Side-chain changes in a minibinder modelled against a DUF1667 domain-containing protein

An arginine on a β-strand, set just after an isoleucine and a proline, was the most distinctive residue of this site on a DUF1667 domain-containing protein from Atribacterota. It offered a positive charge, an aliphatic stem and an accessible backbone. Elsewhere the site included a run of threonines, a hydrophobic helical patch and several loop arginines.

Target sequence: MSSVGKNTSTFSEVFCIVCPLGCRIGVEQGSDGLVLRGGCPRGQEYARQEVTSPCRVVTTTIRILGGEIPRLPVRTSAPFPRERIFELMEFLRTFEVTAPVRRGEVLVEDLLGTGIHLVATRTIRRLEKEEEGSAGA

Starting binder, 87 residues: SIASEEEIEFFAAVAKLVSHKVAKEIAKTASIIADKATDDDDPQELKNFYIMLAAMVEYNDKVSKKLKKHIRKVMDKVEKKYNEMVS

The predicted pose of the binder on its target:
Amino acid sequence: MSSVGKNTSTFSEVFCIVCPLGCRIGVEQGSDGLVLRGGCPRGQEYARQEVTSPCRVVTTTIRILGGEIPRLPVRTSAPFPRERIFELMEFLRTFEVTAPVRRGEVLVEDLLGTGIHLVATRTIRRLEKEEEGSAGA
Amino acid sequence: SIASEEEIEFFAAVAKLVSHKVAKEIAKTASIIADKATDDDDPQELKNFYIMLAAMVEYNDKVSKKLKKHIRKVMDKVEKKYNEMVS
């Protein structure tokens, strides 16, 4: 019983969006997994997926042209749906920006229709390329 | 290690998609950022690069053995700087 700890269950409610009724579905962590209450079977499946496929802020890099470094660190503006991260990375694979870029700058609004944005996490100055003007080795 | 296996594994599928050229660019970026990092910077940035690099070493078959060896050296540099910043 030590694995259950202080019987402290994570309780939450998920509003089902499968149909217009908008059922409230209770979700509680039980000893053998999630316990779902209320709604219909489709609604409970939706709720289970919602609580077991958490959103995460995604951090990655994209190509930056003319900058001091070749990749720009970026993040999603909010936790991004885990199940859509591969789709996001496919979009970002060919996406590029041109220096300069400022930390906090929104680079893409409404990523993949989620309402979540792509944000630069580092300021990158434009590299002035001269024969001797490298920023260093 | 500064990152858990779960954090690294999260990036496994993404890391498999990274080309050899992009992997080299990420390593160069991480190395430069680690060299320039100060106590005023957010150490989480270095942890994020460490995770990316580790996932490429472990899961990417398009990256040559030579580049993976270099990436491991960059990972060591990133980890050392991270530890300095959080200590």
């Amino acid at each position: 019983m030590s694995s259950v700890g202080k019987n402290t269950s994570t309780f939450s409610e998920v509003f089902c969006i499968v149909c217009p009724l908008g059922c409230r579905i209770g979700v509680e962590q039980g000893s053998d997994g999630l316990v779902l209450r209320g709604g219909c079977p489709r609604g409970q499946e939706y709720a289970r997926q919602e609580v077991t496929s958490p959103c995460r802020v995604v951090t990655t890099t994209i190509r930056i042209l003319g900058g001091e470094i070749p990749r720009l660190p970026v993040r999603t503006s909010a936790p991004f749906p885990r199940e859509r991260i591969f789709e996001l990375m496919e979009f970002l694979r060919t996406f590029e920006v041109t220096a300069p870029v400022r930390r906090g700058e929104v680079l893409v609004e409404d990523l993949l229709g989620t309402g979540i944005h792509l944000v630069a996490t580092r300021t990158i100055r434009r590299l002035e390329k001269e024969e001797e003007g490298s920023a260093g080795a | 290690s500064i990152a858990s296996e779960e954090e690294i594994e999260f990036f496994a599928a993404v890391a498999k998609l990274v080309s050899h050229k992009v992997a080299k660019e990420i390593a160069k970026t991480a190395s430069i950022i680690a060299d320039k990092a100060t106590d005023d910077d957010d150490p989480q940035e270095l942890k994020n690069f460490y995770i990316m690099l580790a996932a490429m070493v472990e899961y990417n078959d398009k990256v040559s053995k030579k580049l993976k060896k270099h990436i491991r050296k960059v990972m060591d540099k990133v980890e050392k700087k991270y530890n300095e910043m959080v200590s």

In the starting complex, binder helix 1 met target R56 and the hydrophobic patch, helix 2 followed target E68 to R71, and helix 3 covered target T59 to T61 and reached R122. All structures and effects described here came from computation, and none was measured in an experiment. Each mutant was made from, and compared with, the best design up to that point, called the incumbent.

(1) E6L with E45N greatly decreased predicted affinity. Both glutamates had formed salt bridges, E6 in helix 1 with target R56 and E45 in helix 3 with target R122. The leucine instead lay against target Y46, and the asparagine hydrogen-bonded to target T121, including its backbone. These neutral contacts apparently could not replace the charge pairs, although the cost of each change was not separated.

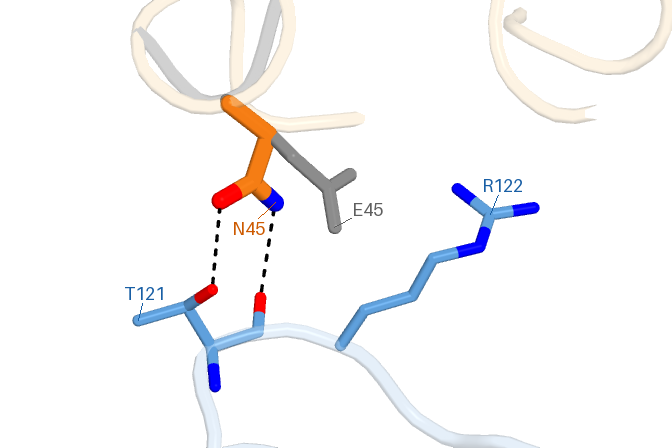
E45N beside target T121 and R122, with the old side chain in gray, the new one in orange and target residues in blue. Throughout, dashed lines are the polar contacts of just the one model drawn; a bond that most other predictions lack is treated as absent in the text.

(2) The mutant combining E6D and T29E underperformed badly in silico. In helix 2, T29 had rested against target I69 and R71 and hydrogen-bonded to the R71 backbone. The mutant could not be placed reliably, so its contacts were unknown. Glutamate may have crowded the threonine's niche, or the shorter aspartate may have fallen short of target R56.

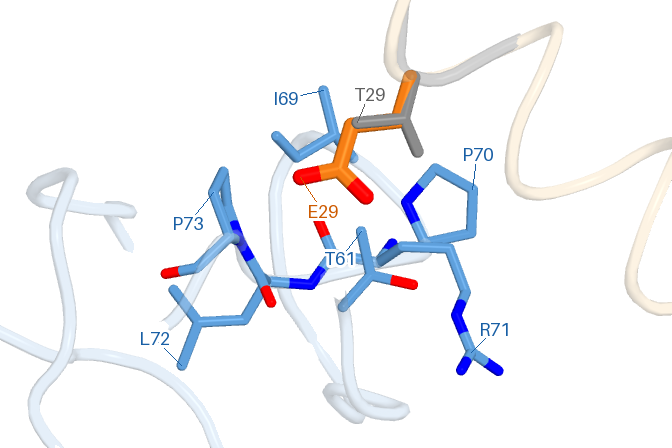
T29E overlaid on the incumbent's pose, with target T61 and I69 to P73.

(3) With E45Q alone, the binder was predicted to bind more weakly. The glutamine touched target P73 and hydrogen-bonded to target T121 and R122, but the salt bridge was gone. Because glutamine is nearly the same size as glutamate, the loss suggested that the negative charge itself mattered opposite this arginine.

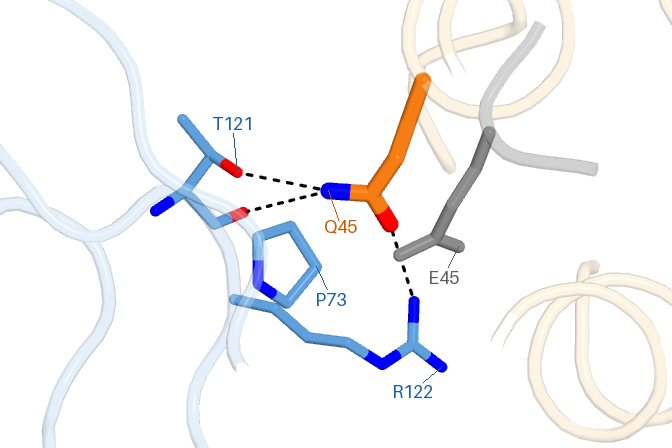
E45Q with target P73, T121 and R122.

(4) V22Y, in helix 2, lowered predicted affinity sharply. Valine and tyrosine each only grazed target R71, yet the binder moved. Binder E25 left target P70, and binder T29 lost target I69 and its bond to the R71 backbone. New contacts with target C55, V58 and P73 did not compensate. The bulky ring probably disturbed the seating of helix 2.

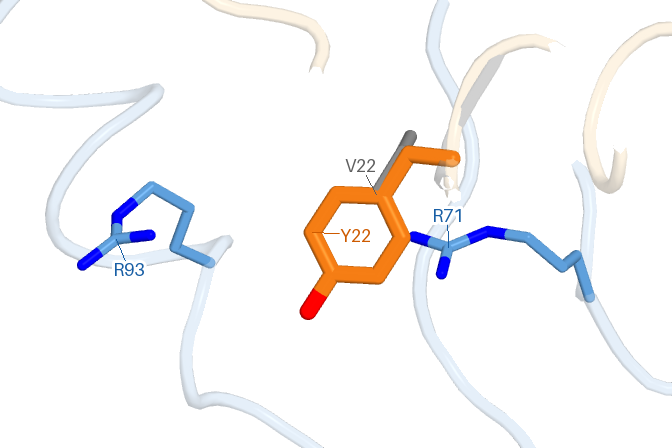
V22Y with target R71 and R93.

(5) K36N left predicted affinity essentially unchanged and was not retained. The lysine in helix 2 had paired with target E68, whereas the asparagine found no lasting partner. Binder I33 also lost target I69, while binder F11 gained target V58. This particular salt bridge appeared dispensable.

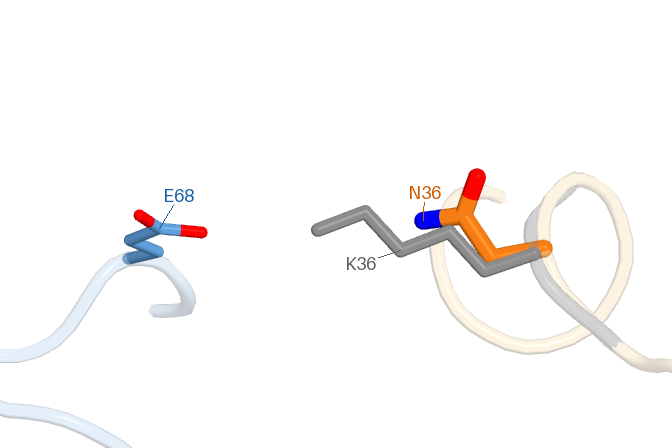
K36N with target E68.

(6) Together, E25Q and F49I gave a mutant predicted to bind far more weakly. In helix 2, Q25 stayed against target P70 and R71 but lacked the salt bridge to R71. In helix 3, isoleucine did not maintain the phenylalanine's contacts with target T61 and P73, although binder I33 now reached P73. Either the missing charge or the missing ring could have been responsible.

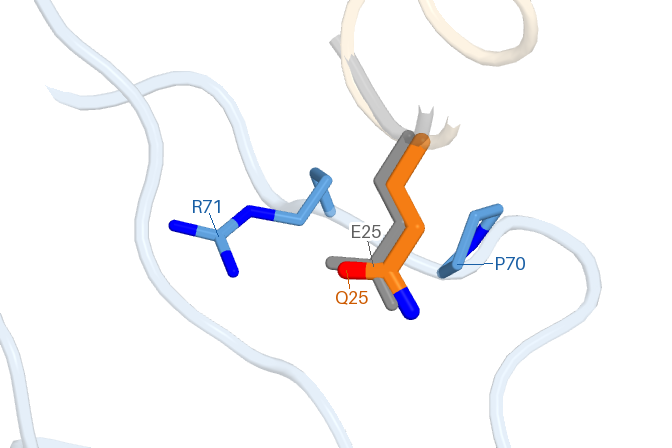
E25Q with target P70 and R71.

(7) Predicted affinity fell steeply with E45V. The valine gave up the salt bridge to target R122 and merely brushed target T121. It fared worse than glutamine had, plausibly because a short nonpolar side chain supplied neither charge nor hydrogen bonds to this polar loop.

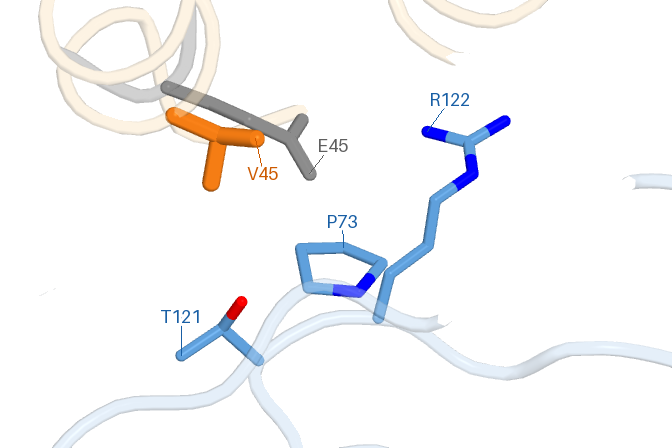
E45V with target P73, T121 and R122.

(8) F10R paired with F49Y underperformed by a wide margin in silico. F10 in helix 1 had nestled against target R56, R82 and I85. Arginine there brought a positive charge near R56, a likely source of repulsion, and the binder was repositioned. Y49 kept the contacts with target T61 and P73, although that did not show it to be harmless.

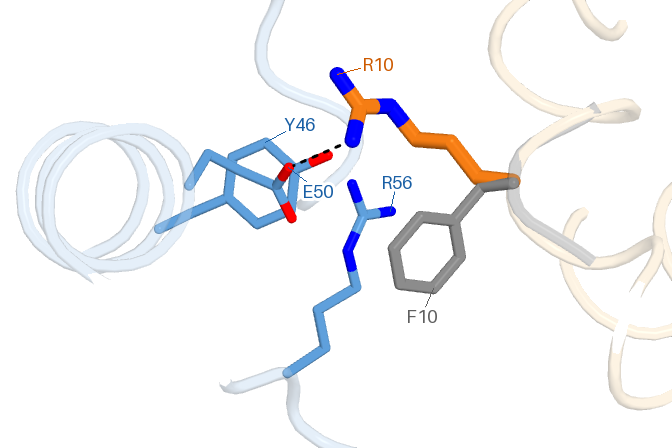
F10R with target Y46, E50 and R56.

(9) F49Y by itself also caused a large decrease in predicted affinity. No dependable arrangement of the complex emerged. Tyrosine adds only a hydroxyl, so the space against target T61 and P73 may have lacked room or a partner for that group. The preceding loss therefore could not be assigned to F10R alone.

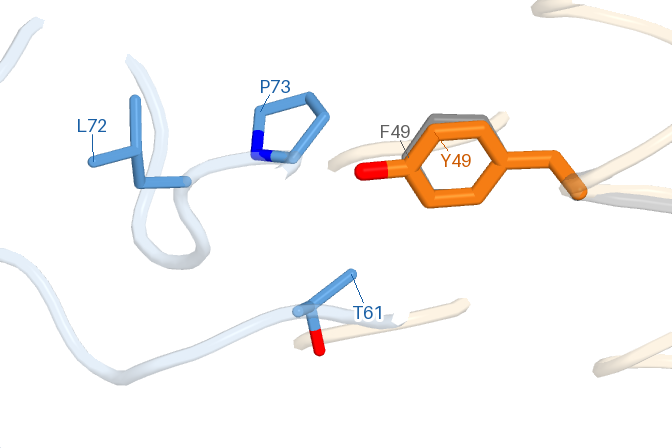
F49Y overlaid on the incumbent's pose, with target T61, L72 and P73.

(10) The mutant carrying L17D and I33V was predicted to bind more weakly. L17 in helix 1 had no consistent target partner, and the aspartate gained a salt bridge to target R93. The smaller V33 in helix 2 kept target R122 but lost I69, and binder F49 parted from target T61. Reduced packing may have outweighed the new charge pair.

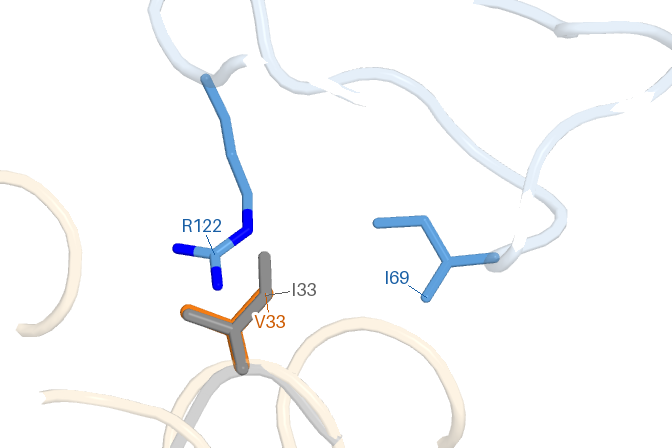
I33V with target I69 and R122.

(11) Introducing E25R and I32H into helix 2 greatly reduced predicted affinity. The position of the mutant on the target was too uncertain to assign contacts. E25R reversed the charge that had paired with target R71, and I32H put a polar ring where isoleucine had met target I69. Both were plausible causes.

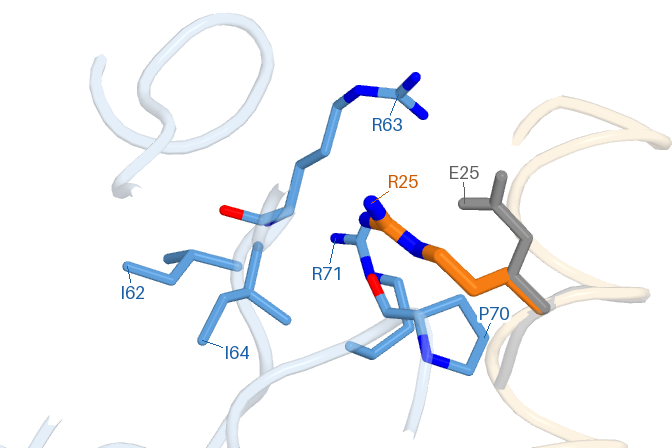
E25R overlaid on the incumbent's pose, near target R63, P70 and R71.

(12) E25Q with M52R was predicted to bind much more weakly. Q25 again lay against target P70 and R71 without a salt bridge. M52 in helix 3 had covered target T60 and T61, whereas arginine retained only T60, so both helices gave up an interaction.

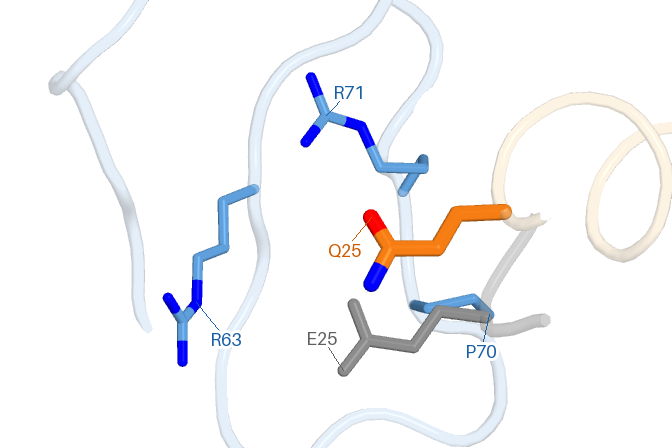
E25Q with target R63, P70 and R71.

(13) On its own, M52R underperformed in silico. The arginine hydrogen-bonded to target T60, and binder N48 to target T59, but position 52 lost target T61 and binder T29 lost target I69. Flexible, nonpolar methionine seemed the better cover for the threonines. The decline was milder than with E25Q included, implying that the charge of E25 also contributed.

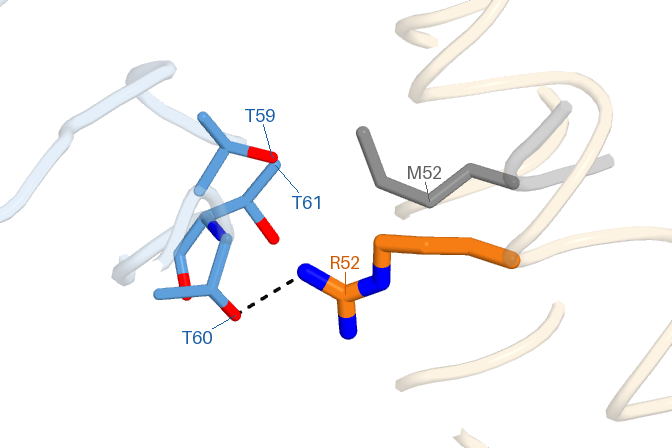
M52R with target T59, T60 and T61.

(14) V14I with K21E increased predicted affinity, and this mutant became the incumbent. In helix 1, isoleucine kept the valine's contact with target M89 and extended to I85. K21 in helix 2 had sat near the similarly charged target R63, while glutamate made no persistent contact. Fuller hydrophobic packing, relief of repulsion or both could have explained the gain.

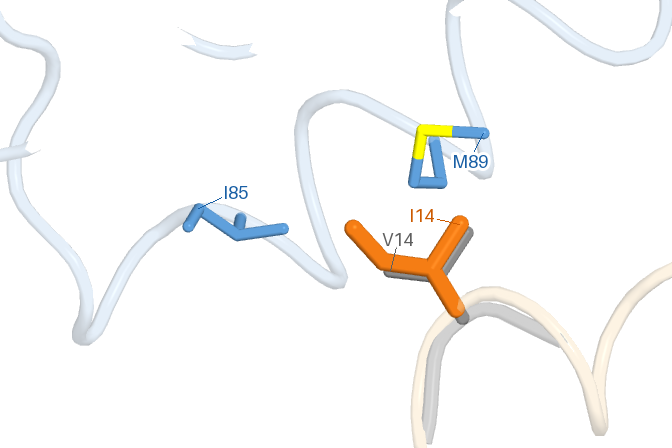
V14I with target I85 and M89.

(15) V22T performed on a par with the new incumbent in silico and was not kept. Threonine, like valine, made only glancing contact with target R71. Considered alongside V22Y, this suggested that size mattered more than polarity at this position.

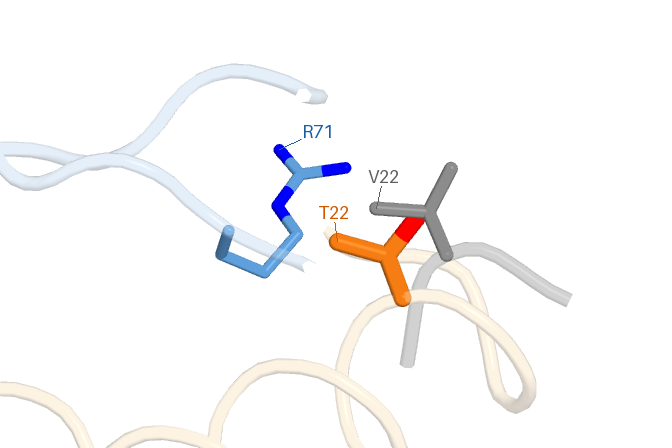
V22T with target R71.

(16) A large drop in predicted affinity followed K28F in helix 2. Both lysine and phenylalanine leaned on target P70, and in helix 1 binder A13 lost its contact with target F86. The contacts did not account for so large an effect.

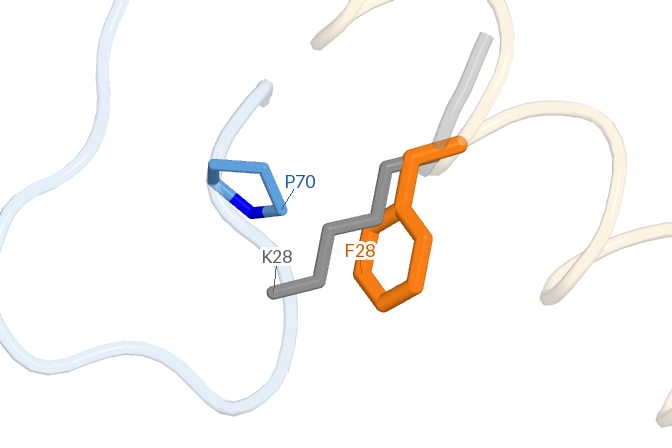
K28F with target P70.

(17) The F11Q mutant outperformed the incumbent in silico and replaced it. The phenylalanine in helix 1 had scarcely reached target T59, whereas glutamine hydrogen-bonded to its backbone. The binder resettled, bringing its I14 against target V58 and its V22 against target R71, while its A13 left target F86. An amide probably suited the strand's available backbone better than a ring did.

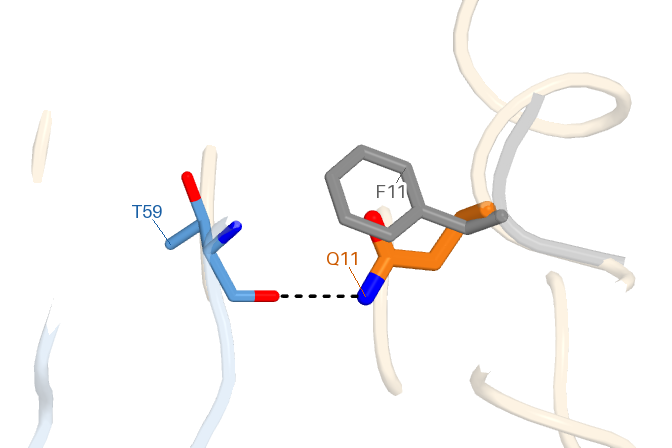
F11Q with target T59.

(18) With F10Q and I33D, the binder was predicted to bind far more weakly. Q10 only skimmed target I17 and R56, where phenylalanine had lain against R56. D33 gained a salt bridge to target R122 but lost I69. In the altered pose, binder E45 lost its own bridge to R122, binder M52 left target T61, and binder Q11 switched its backbone bond from target T59 to V57. The aspartate may simply have competed with E45, though neither change was tested alone.

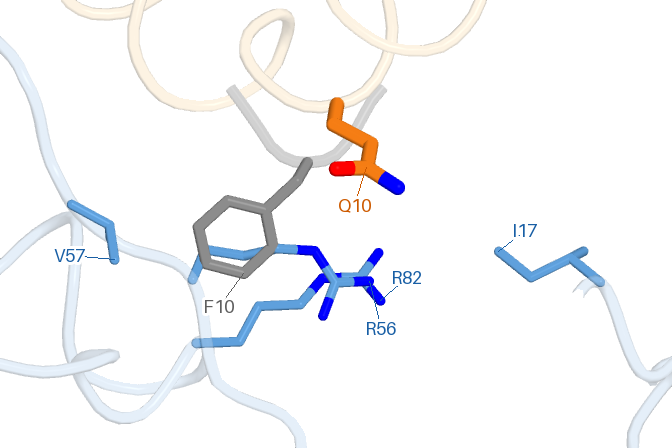
F10Q with target I17, R56, V57 and R82.

(19) E7D made no appreciable difference to predicted affinity, and the incumbent stood. The glutamate in helix 1 had been in marginal contact with target R56, and the aspartate formed a salt bridge to it. The new pairing brought no evident benefit, perhaps because it was offset by the cost of shedding water.

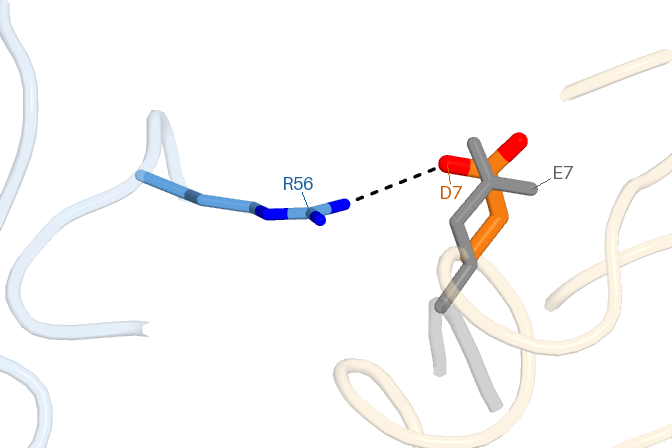
E7D with target R56.

The best design overall was mutant 17, which carried F11Q, V14I and K21E. It was predicted to bind far more tightly than the starting binder, and its interface was modelled with confidence.

Final binder sequence: SIASEEEIEFQAAIAKLVSHEVAKEIAKTASIIADKATDDDDPQELKNFYIMLAAMVEYNDKVSKKLKKHIRKVMDKVEKKYNEMVS

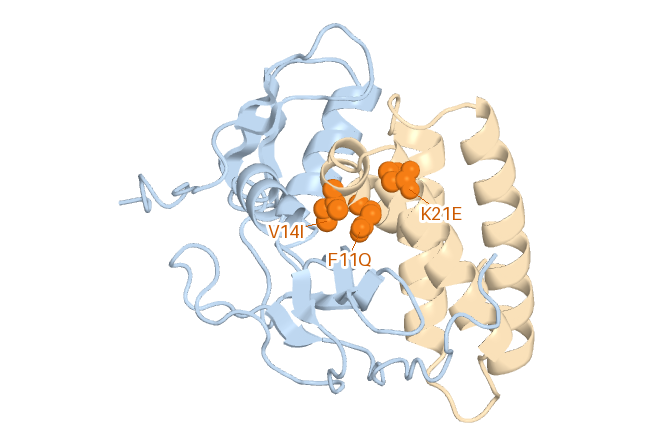
The final complex, with the target in pale blue, the binder in pale orange and the side chains that differ from the start as orange spheres.

The predictions favored a binder with glutamates at positions 25 and 45, facing target R71 and R122, supported by close packing. In helix 3 this meant phenylalanine at 49 against target T61 and P73, and methionine at 52 across target T60 and T61. In helix 1 it meant a hydrogen-bonding glutamine at 11 for the target T59 backbone. Evidence from paired changes alone also favored phenylalanine at 10 against target R56, isoleucine at 14 in the hydrophobic patch, glutamate over lysine at 21, threonine at 29 for the target R71 backbone, and isoleucines at 32 and 33 against target I69. Binder positions 7 and 36 tolerated the polar replacements tried, and position 22 accepted a small branched side chain of either polarity. The predictions argued against aromatic bulk at 22 or 28, a ring hydroxyl at 49, arginine at 52, removal of the charge at 25 or 45, and trading established packing for an extra salt bridge.